The starting design was a 63-residue minibinder with three helices, set against an archaeal glycosyl transferase family 28 C-terminal domain-containing protein.

Target: MIFVTVGSHYQGFDRLIKKMDEIAGKTDEEVIMQIGYTKYKPANSQYFDFAGYSKIKQLNNEARIVVSHAGVGSILTALEQKTHLIIVPRLKKYDEVVDDHQLEIARQLSENPNVTIFYDVENLDEFLKSDFSFMEGYSDNKLVHSLKNYISSISS

Starting design: MSIEEPPKDFVEENIDKYNPLELLAAIRRAIFEVGAERGIDEDEAEALFERIAEELLRRLARR

Structure prediction before any mutation:
């Protein structure tokens, strides 16, 4: 299953949703899309506008690959579920954002072997036919422990 | 939990020790774990994380 997610930006993400609907019409693989405020409604896949965290987490876990906008919550959810992630950042030149800060986030993440960045959507269909392996990293539980202690101390 | 942005001393102590994704992942995990201990709704915990992440990323872009 391919999970597509675009977050909650008020302009939606027509460029990505339209391309993924085209791909869904050409493949036997199930495509499920979280489309947010996107005006274009997919013809070839299941879709929904918004869902709670549990549903989004479940879809990321079930996905073979996630195709996402460059939202940090979406990125982290996919990586936590050990799912390969394609990032398509919103770009000012397509009138998708006020500025290109998503492009900067994408650049900072470009060295992760489990993330592939597509600034244009033209070759997504070819890439989505590939098999993916998730390359495991080691987590630093010491940082998480320090943060939990800090958060607990300021909440008292 | 009513934390709207990370305190200045925490950001200054950790921003250079970790890549941004590693730091944000640890922040999110900590928020969810403390939130679970206190019975906070997961949707509320994610919303809090998103506000903190947005502020941290703005600070990184200014550097």
């Amino acid at each position: 299953m391919i999970f597509v997610t675009v977050g909650s930006h008020y302009q939606g993400f027509d460029r990505l949703i339209k391309k993924m609907d085209e791909i869904a019409g050409k493949t036997d693989e199930e495509v499920i899309m979280q489309i947010g405020y996107t005006k274009y409604k997919p013809a070839n896949s299941q879709y929904f506008d918004f869902a709670g965290y549990s549903k989004i987490k479940q879809l990321n876990n079930e996905a073979r690959i996630v195709v996402s906008h460059a939202g940090v919550g979406s990125i982290l959810t996919a990586l936590e579920q050990k799912t390969h992630l394609i990032i398509v950042p919103r770009l000012k030149k397509y009138d998708e954002v006020v500025d290109d800060h998503q492009l900067e986030i994408a650049r900072q993440l470009s060295e992760n072997p489990n993330v592939t960045i597509f600034y244009d959507v033209e070759n997504l269909d070819e890439f989505l036919k590939s098999d993916f392996s998730f390359m495991e990293g080691y987590s630093d539980n010491k940082l998480v422990h320090s943060l939990k202690n800090y958060i607990s101390s300021i909440s008292s | 939990m009513s934390i709207e942005e990370p305190p200045k001393d925490f950001v200054e102590e950790n921003i250079d020790k970790y890549n941004p994704l590693e730091l944000l992942a640890a922040i999110r995990r900590a928020i969810f774990e403390v939130g679970a201990e206190r019975g906070i709704d997961e949707d509320e915990a994610e919303a809090l994380f998103e506000r903190i992440a947005e502020e941290l990323l703005r600070r990184l872009a200014r550097r």

The binder's second helix made most of the contacts, touching the target's Val72, Leu76 and Leu109 on one side and Leu143, Val144 and Leu147 on the other. Its first helix lay against the target's C-terminal helix, and its third reached the target's Tyr53. All structures and binding outcomes here were computed, not measured.

## Step 1: position 22

The first mutation put arginine in place of Glu22, a second-helix residue near the like charge of the target's Asp140. Predicted affinity was essentially unchanged, and the starting design remained the running best. Arg22 formed a salt bridge with Asp140, but such pairs may add little when water competes for both charges.

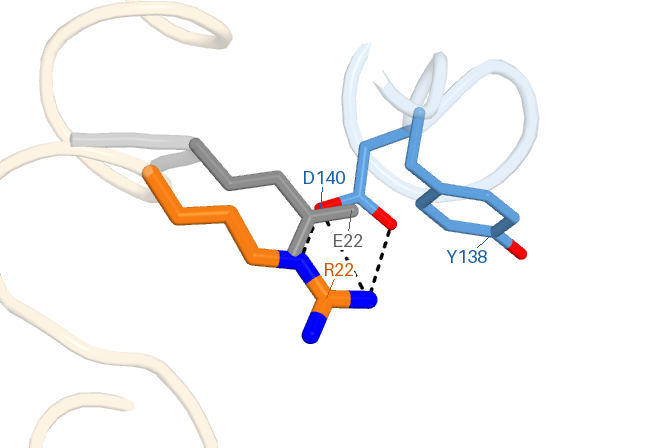
Arginine in place of Glu22 near the target's Tyr138 and Asp140, with the old side chain gray, the new one orange and target residues blue. The close-ups each come from a single predicted structure, whose polar contacts are dashed; only those that persist from model to model count as bonds in the text.

## Step 2: positions 21 and 42

Glutamine went in place of Leu21, which touched the target's Leu76 and Leu109, and asparagine in place of third-helix Glu42, which touched the target's Tyr53. Predicted affinity was lower, and the pair was dropped. The variant's placement was uncertain. A polar amide may suit a leucine patch poorly, though either mutation could have been responsible.

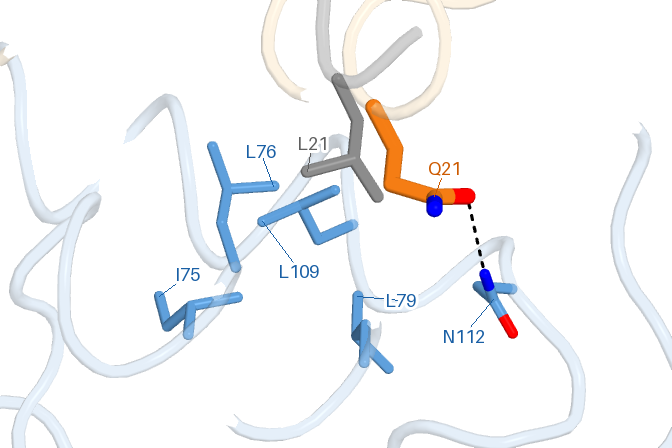
Glutamine in place of Leu21, with the target's Leu76 and Leu109.

## Step 3: positions 32 and 46

This step tried isoleucine in place of Phe32 and tryptophan in place of Glu46, two residues that rested against the target's Tyr53. The combination was predicted to weaken binding and was not kept. Trp46 still met Tyr53, while Ile32 had no consistent partner. Losing an aromatic neighbor for the tyrosine may have mattered, as may the tryptophan's bulk.

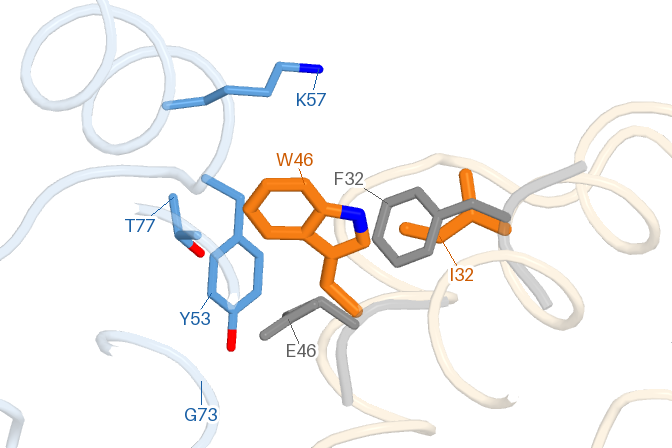
Isoleucine in place of Phe32 and tryptophan in place of Glu46, with the target's Tyr53, Lys57 and Thr77.

## Step 4: positions 10 and 28

Tryptophan went in place of first-helix Phe10, which touched the target's Leu147 and Tyr150. Phenylalanine went in place of second-helix Arg28, which lay on the target's Leu76, hydrogen-bonded to Thr77 and formed a salt bridge with Glu80. Predicted affinity was higher, making this the running best.

Trp10 kept both contacts, reached the target's Leu143 and hydrogen-bonded to Ser146, something a phenylalanine ring cannot do. Phe28 gave up the polar bonds but lay against the same target residues. Broader nonpolar burial plausibly helped, although neither mutation was tested alone.

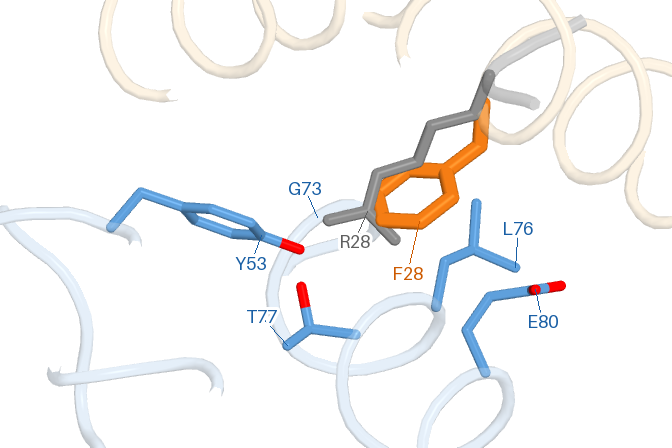
Phenylalanine in place of Arg28, with the target's Leu76, Thr77 and Glu80.

## Step 5: positions 9 and 50

Next came isoleucine in place of Asp9, which touched the target's Tyr150, and alanine in place of Glu50, which grazed the target's Gly73. Predicted affinity fell, so the running best stood. Ile9 still touched Tyr150, Ala50 made no lasting contact, and nearby first-helix contacts shifted. These changes offered no clear explanation.

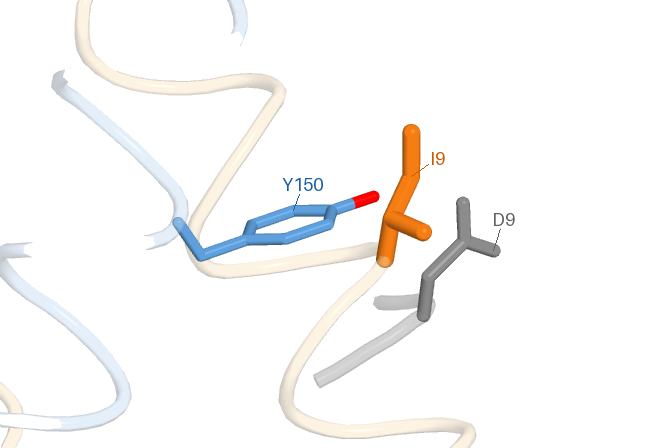
Isoleucine in place of Asp9, with the target's Tyr150.

## Step 6: position 29

Tyrosine was tried in place of second-helix Arg29, which touched the target's Glu80 and Val144 and hydrogen-bonded to Ser139 and Asn141. The mutation was predicted to weaken binding sharply and was discarded. No reliable pose emerged. A rigid, neutral ring probably could not reproduce arginine's reach and multiple hydrogen bonds.

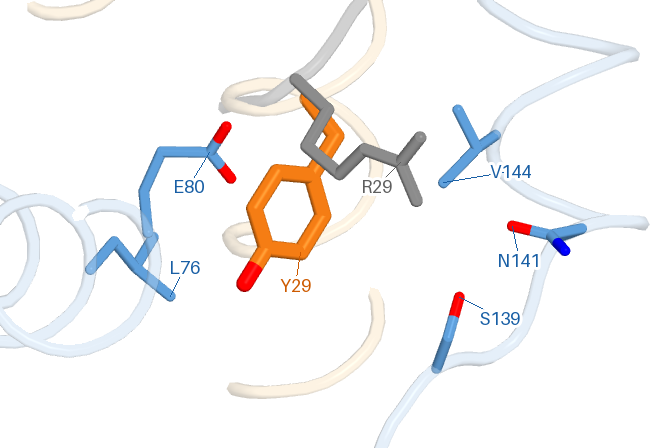
Tyrosine in place of Arg29, with the target's Glu80, Ser139, Asn141 and Val144.

## Step 7: position 42

In the running best, Glu42 touched the target's Tyr53 and formed a salt bridge with Lys57. With lysine in place of Glu42, predicted affinity was much lower, and the mutation was rejected. The binder's position became uncertain. Removing Lys57's acidic partner was a likely cause, perhaps compounded by repulsion between the lysines.

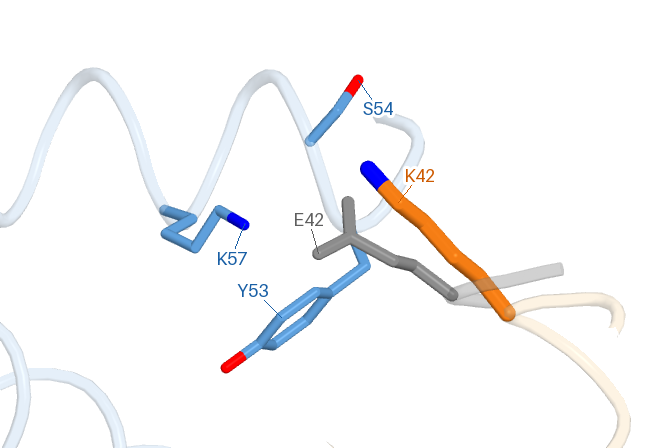
Lysine in place of Glu42, overlaid on the earlier pose, with the target's Tyr53, Ser54 and Lys57.

## Step 8: position 43

Glutamate went in place of third-helix Asp43, which hydrogen-bonded to the backbone of the target's Tyr53. Predicted affinity dropped steeply, so aspartate stayed. Glu43 retained that bond, added another to the backbone of the target's Ser54 and touched Gly52 and Tyr53, while the binder's Ser2 and Ile3 lost distant contacts. The longer side chain may have nudged the binder, but the contacts did not account for so large a loss.

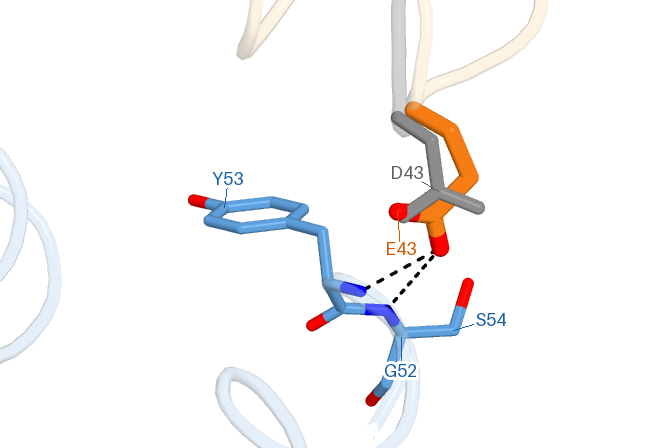
Glutamate in place of Asp43, with the target's Gly52, Tyr53 and Ser54.

## Step 9: positions 28 and 38

Proline went in place of Phe28, which covered the target's Leu76, Thr77 and Glu80, and asparagine in place of Arg38, which hydrogen-bonded to the target's Ser155. Together they were predicted to weaken binding greatly and were set aside. The complex could not be modelled with confidence. Proline may have disrupted the second helix, and asparagine may have been too short to reach Ser155.

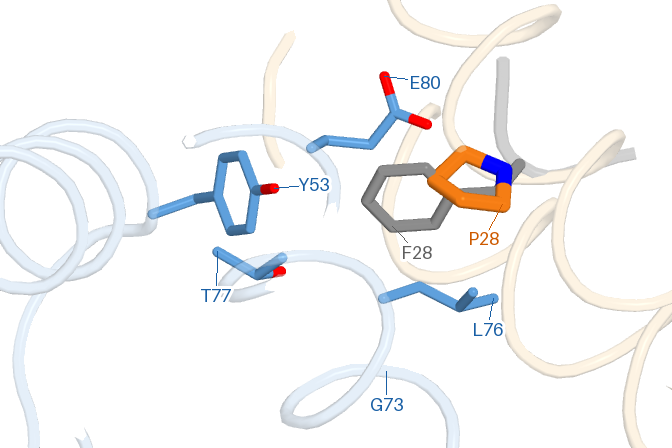
Proline in place of Phe28, overlaid on the earlier pose, with the target's Leu76, Thr77 and Glu80.

## Step 10: positions 21 and 32

This variant had lysine in place of Leu21, which touched the target's Leu109, and tyrosine in place of Phe32, which touched the target's Tyr53. Predicted affinity was far lower, leaving the running best unchanged. There was no dependable pose to inspect. A charge in a nonpolar patch was a plausible cause, though the added hydroxyl could also have contributed.

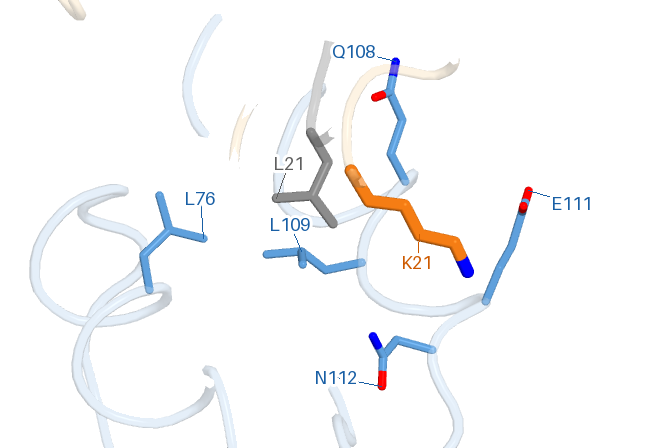
Lysine in place of Leu21, overlaid on the earlier pose, with the target's Leu76, Gln108 and Leu109.

## Step 11: positions 3 and 42

Tyrosine went in place of Ile3, which touched the target's Ile151, and valine in place of Glu42, the partner of the target's Tyr53 and Lys57. The pair was predicted to weaken binding severely and was abandoned. The binding arrangement was unresolved. Like asparagine and lysine, valine could not form a salt bridge with Lys57, although the bulkier Tyr3 may have shared responsibility.

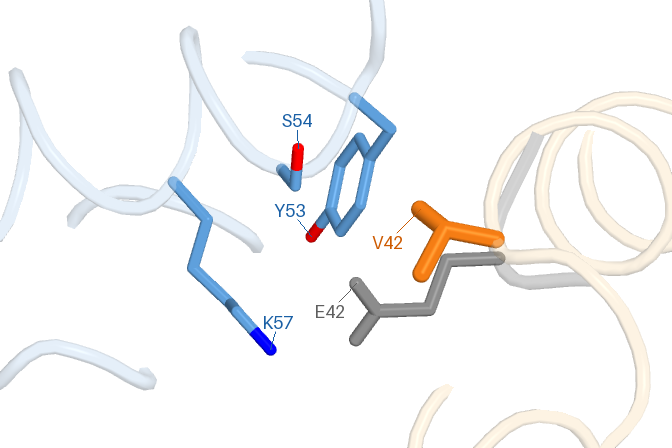
Valine in place of Glu42, overlaid on the earlier pose, with the target's Tyr53 and Lys57.

## Step 12: position 49

Leucine was tried in place of third-helix Phe49, which lay across the target's Val72, Gly73 and Leu76. Much lower predicted affinity meant that phenylalanine stayed. The variant found no convincing placement. Glycine leaves room for a broad, flat ring, and leucine probably filled that space less well.

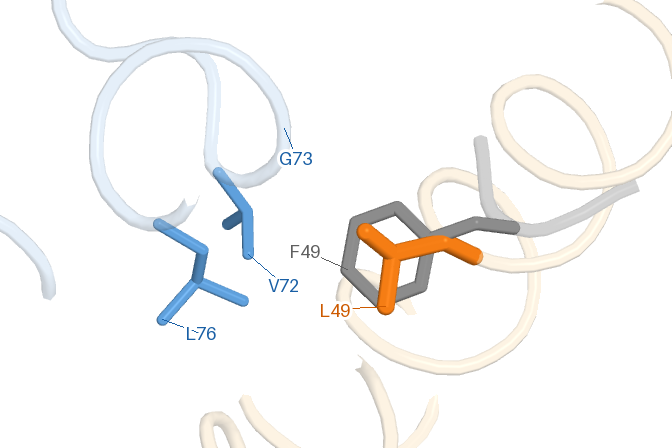
Leucine in place of Phe49, with the target's Val72, Gly73 and Leu76.

## Step 13: positions 20 and 21

At the start of the second helix, alanine went in place of Pro20, which touched the target's Gln108, and methionine in place of Leu21, which touched the target's Leu109. The pair was predicted to strengthen binding and became the running best.

Both new residues hydrogen-bonded through their backbones to Gln108, and Met21 touched the target's Val72, Leu76, Ile105, Gln108 and Leu109. Alanine has the backbone NH that proline lacks, while flexible methionine can follow an uneven nonpolar surface. Either or both may have helped.

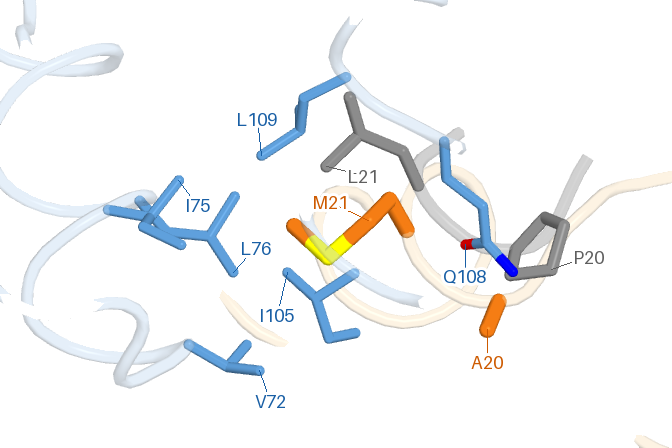
Alanine in place of Pro20 and methionine in place of Leu21, with the target's Leu76, Ile105, Gln108 and Leu109.

## Step 14: position 7

Isoleucine went in place of first-helix Pro7, which touched the target's Leu147 and Tyr150. Predicted affinity rose, and this variant took over as the running best. Ile7 met the target's Ile151 instead, as did the binder's Ile3 and Pro6, and Pro6 also reached Tyr150. Although the binder's Met1 and Met21 lost contact with the target's Ile154 and Val72 respectively, the nonpolar cluster around Ile151 apparently more than compensated.

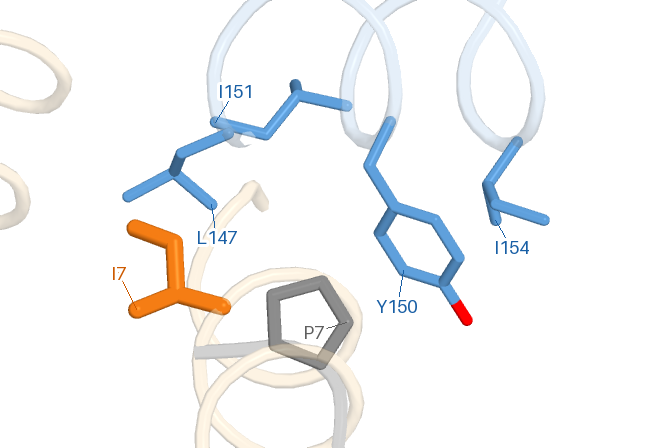
Isoleucine in place of Pro7, with the target's Leu147, Tyr150 and Ile151.

## Step 15: positions 21 and 29

Valine went in place of Met21, which spanned the target's Leu76, Ile105, Gln108 and Leu109. Histidine went in place of Arg29, which touched the target's Val144 and bonded to Glu80 and Asn141. Predicted affinity was far lower, and neither mutation was kept. The modelled pose was unreliable. Both replacements were shorter and may have failed to reach their partners, and histidine would be mostly uncharged.

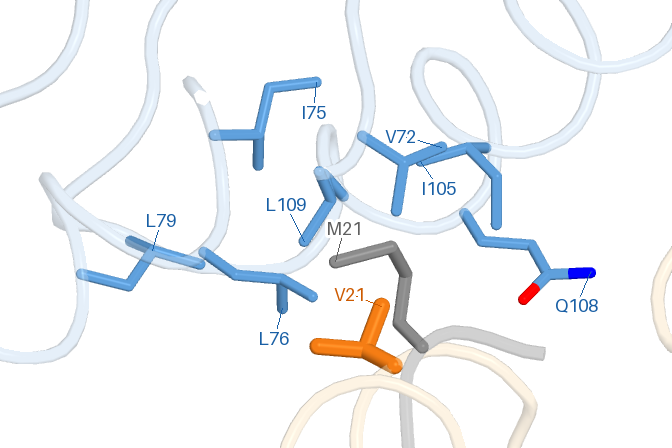
Valine in place of Met21, with the target's Leu76, Ile105, Gln108 and Leu109.

## Step 16: positions 6 and 22

Isoleucine went in place of Pro6, which touched the target's Tyr150, Ile151 and Ile154, and arginine in place of Glu22, which brushed the target's Leu143. Predicted affinity stayed about level, so the running best was retained. Ile6 kept proline's contacts and added the target's Ser155, while Arg22 again paired with the target's Asp140. Proline may already have covered this patch adequately.

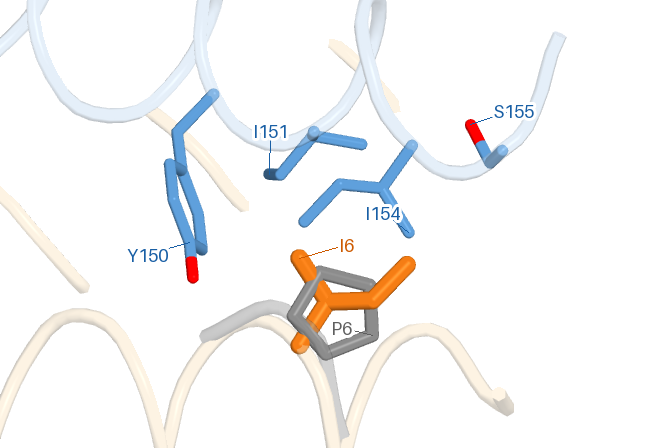
Isoleucine in place of Pro6, with the target's Tyr150, Ile151, Ile154 and Ser155.

## What the predictions favored

The best design overall came from step 14 and carried Ile7, Trp10, Ala20, Met21 and Phe28. Its interface was modelled confidently, and its predicted affinity was far higher than the starting design's.

Final design: MSIEEPIKDWVEENIDKYNAMELLAAIFRAIFEVGAERGIDEDEAEALFERIAEELLRRLARR

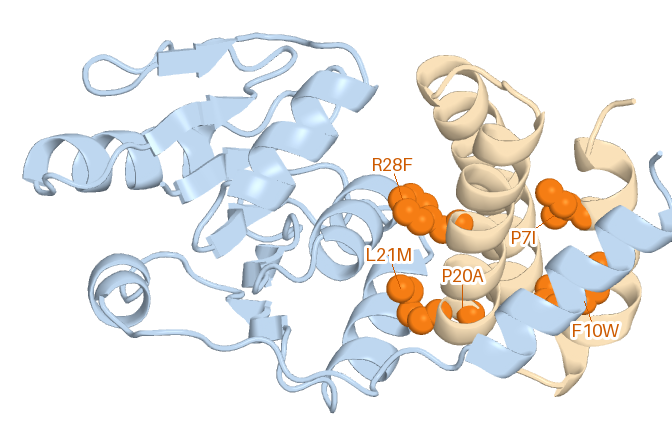
The whole final complex, with the target pale blue, the binder pale orange and side chains that differ from the start as orange spheres.

The predictions favored nonpolar coverage of two target surfaces. Along the C-terminal helix, that meant isoleucine at binder position 7 and tryptophan at 10. Around the target's Leu76 and Leu109, it meant flexible methionine at 21 and aromatic rings at 28 and 49, with alanine at 20 offering its backbone to Gln108. Of the retained mutations, only Ile7 was tested alone.

The predictions also favored keeping the binder's long, positive Arg29 near the target's Glu80 and Asn141, acidic Glu42 beside Lys57, and short Asp43 against the backbone of Tyr53. They argued against replacing these residues or shrinking Phe49. Less conclusively, since the mutations came in pairs, they discouraged polar or short side chains at 21, proline at 28 and changes to Phe32. A new salt bridge to the target's Asp140 brought no clear predicted benefit.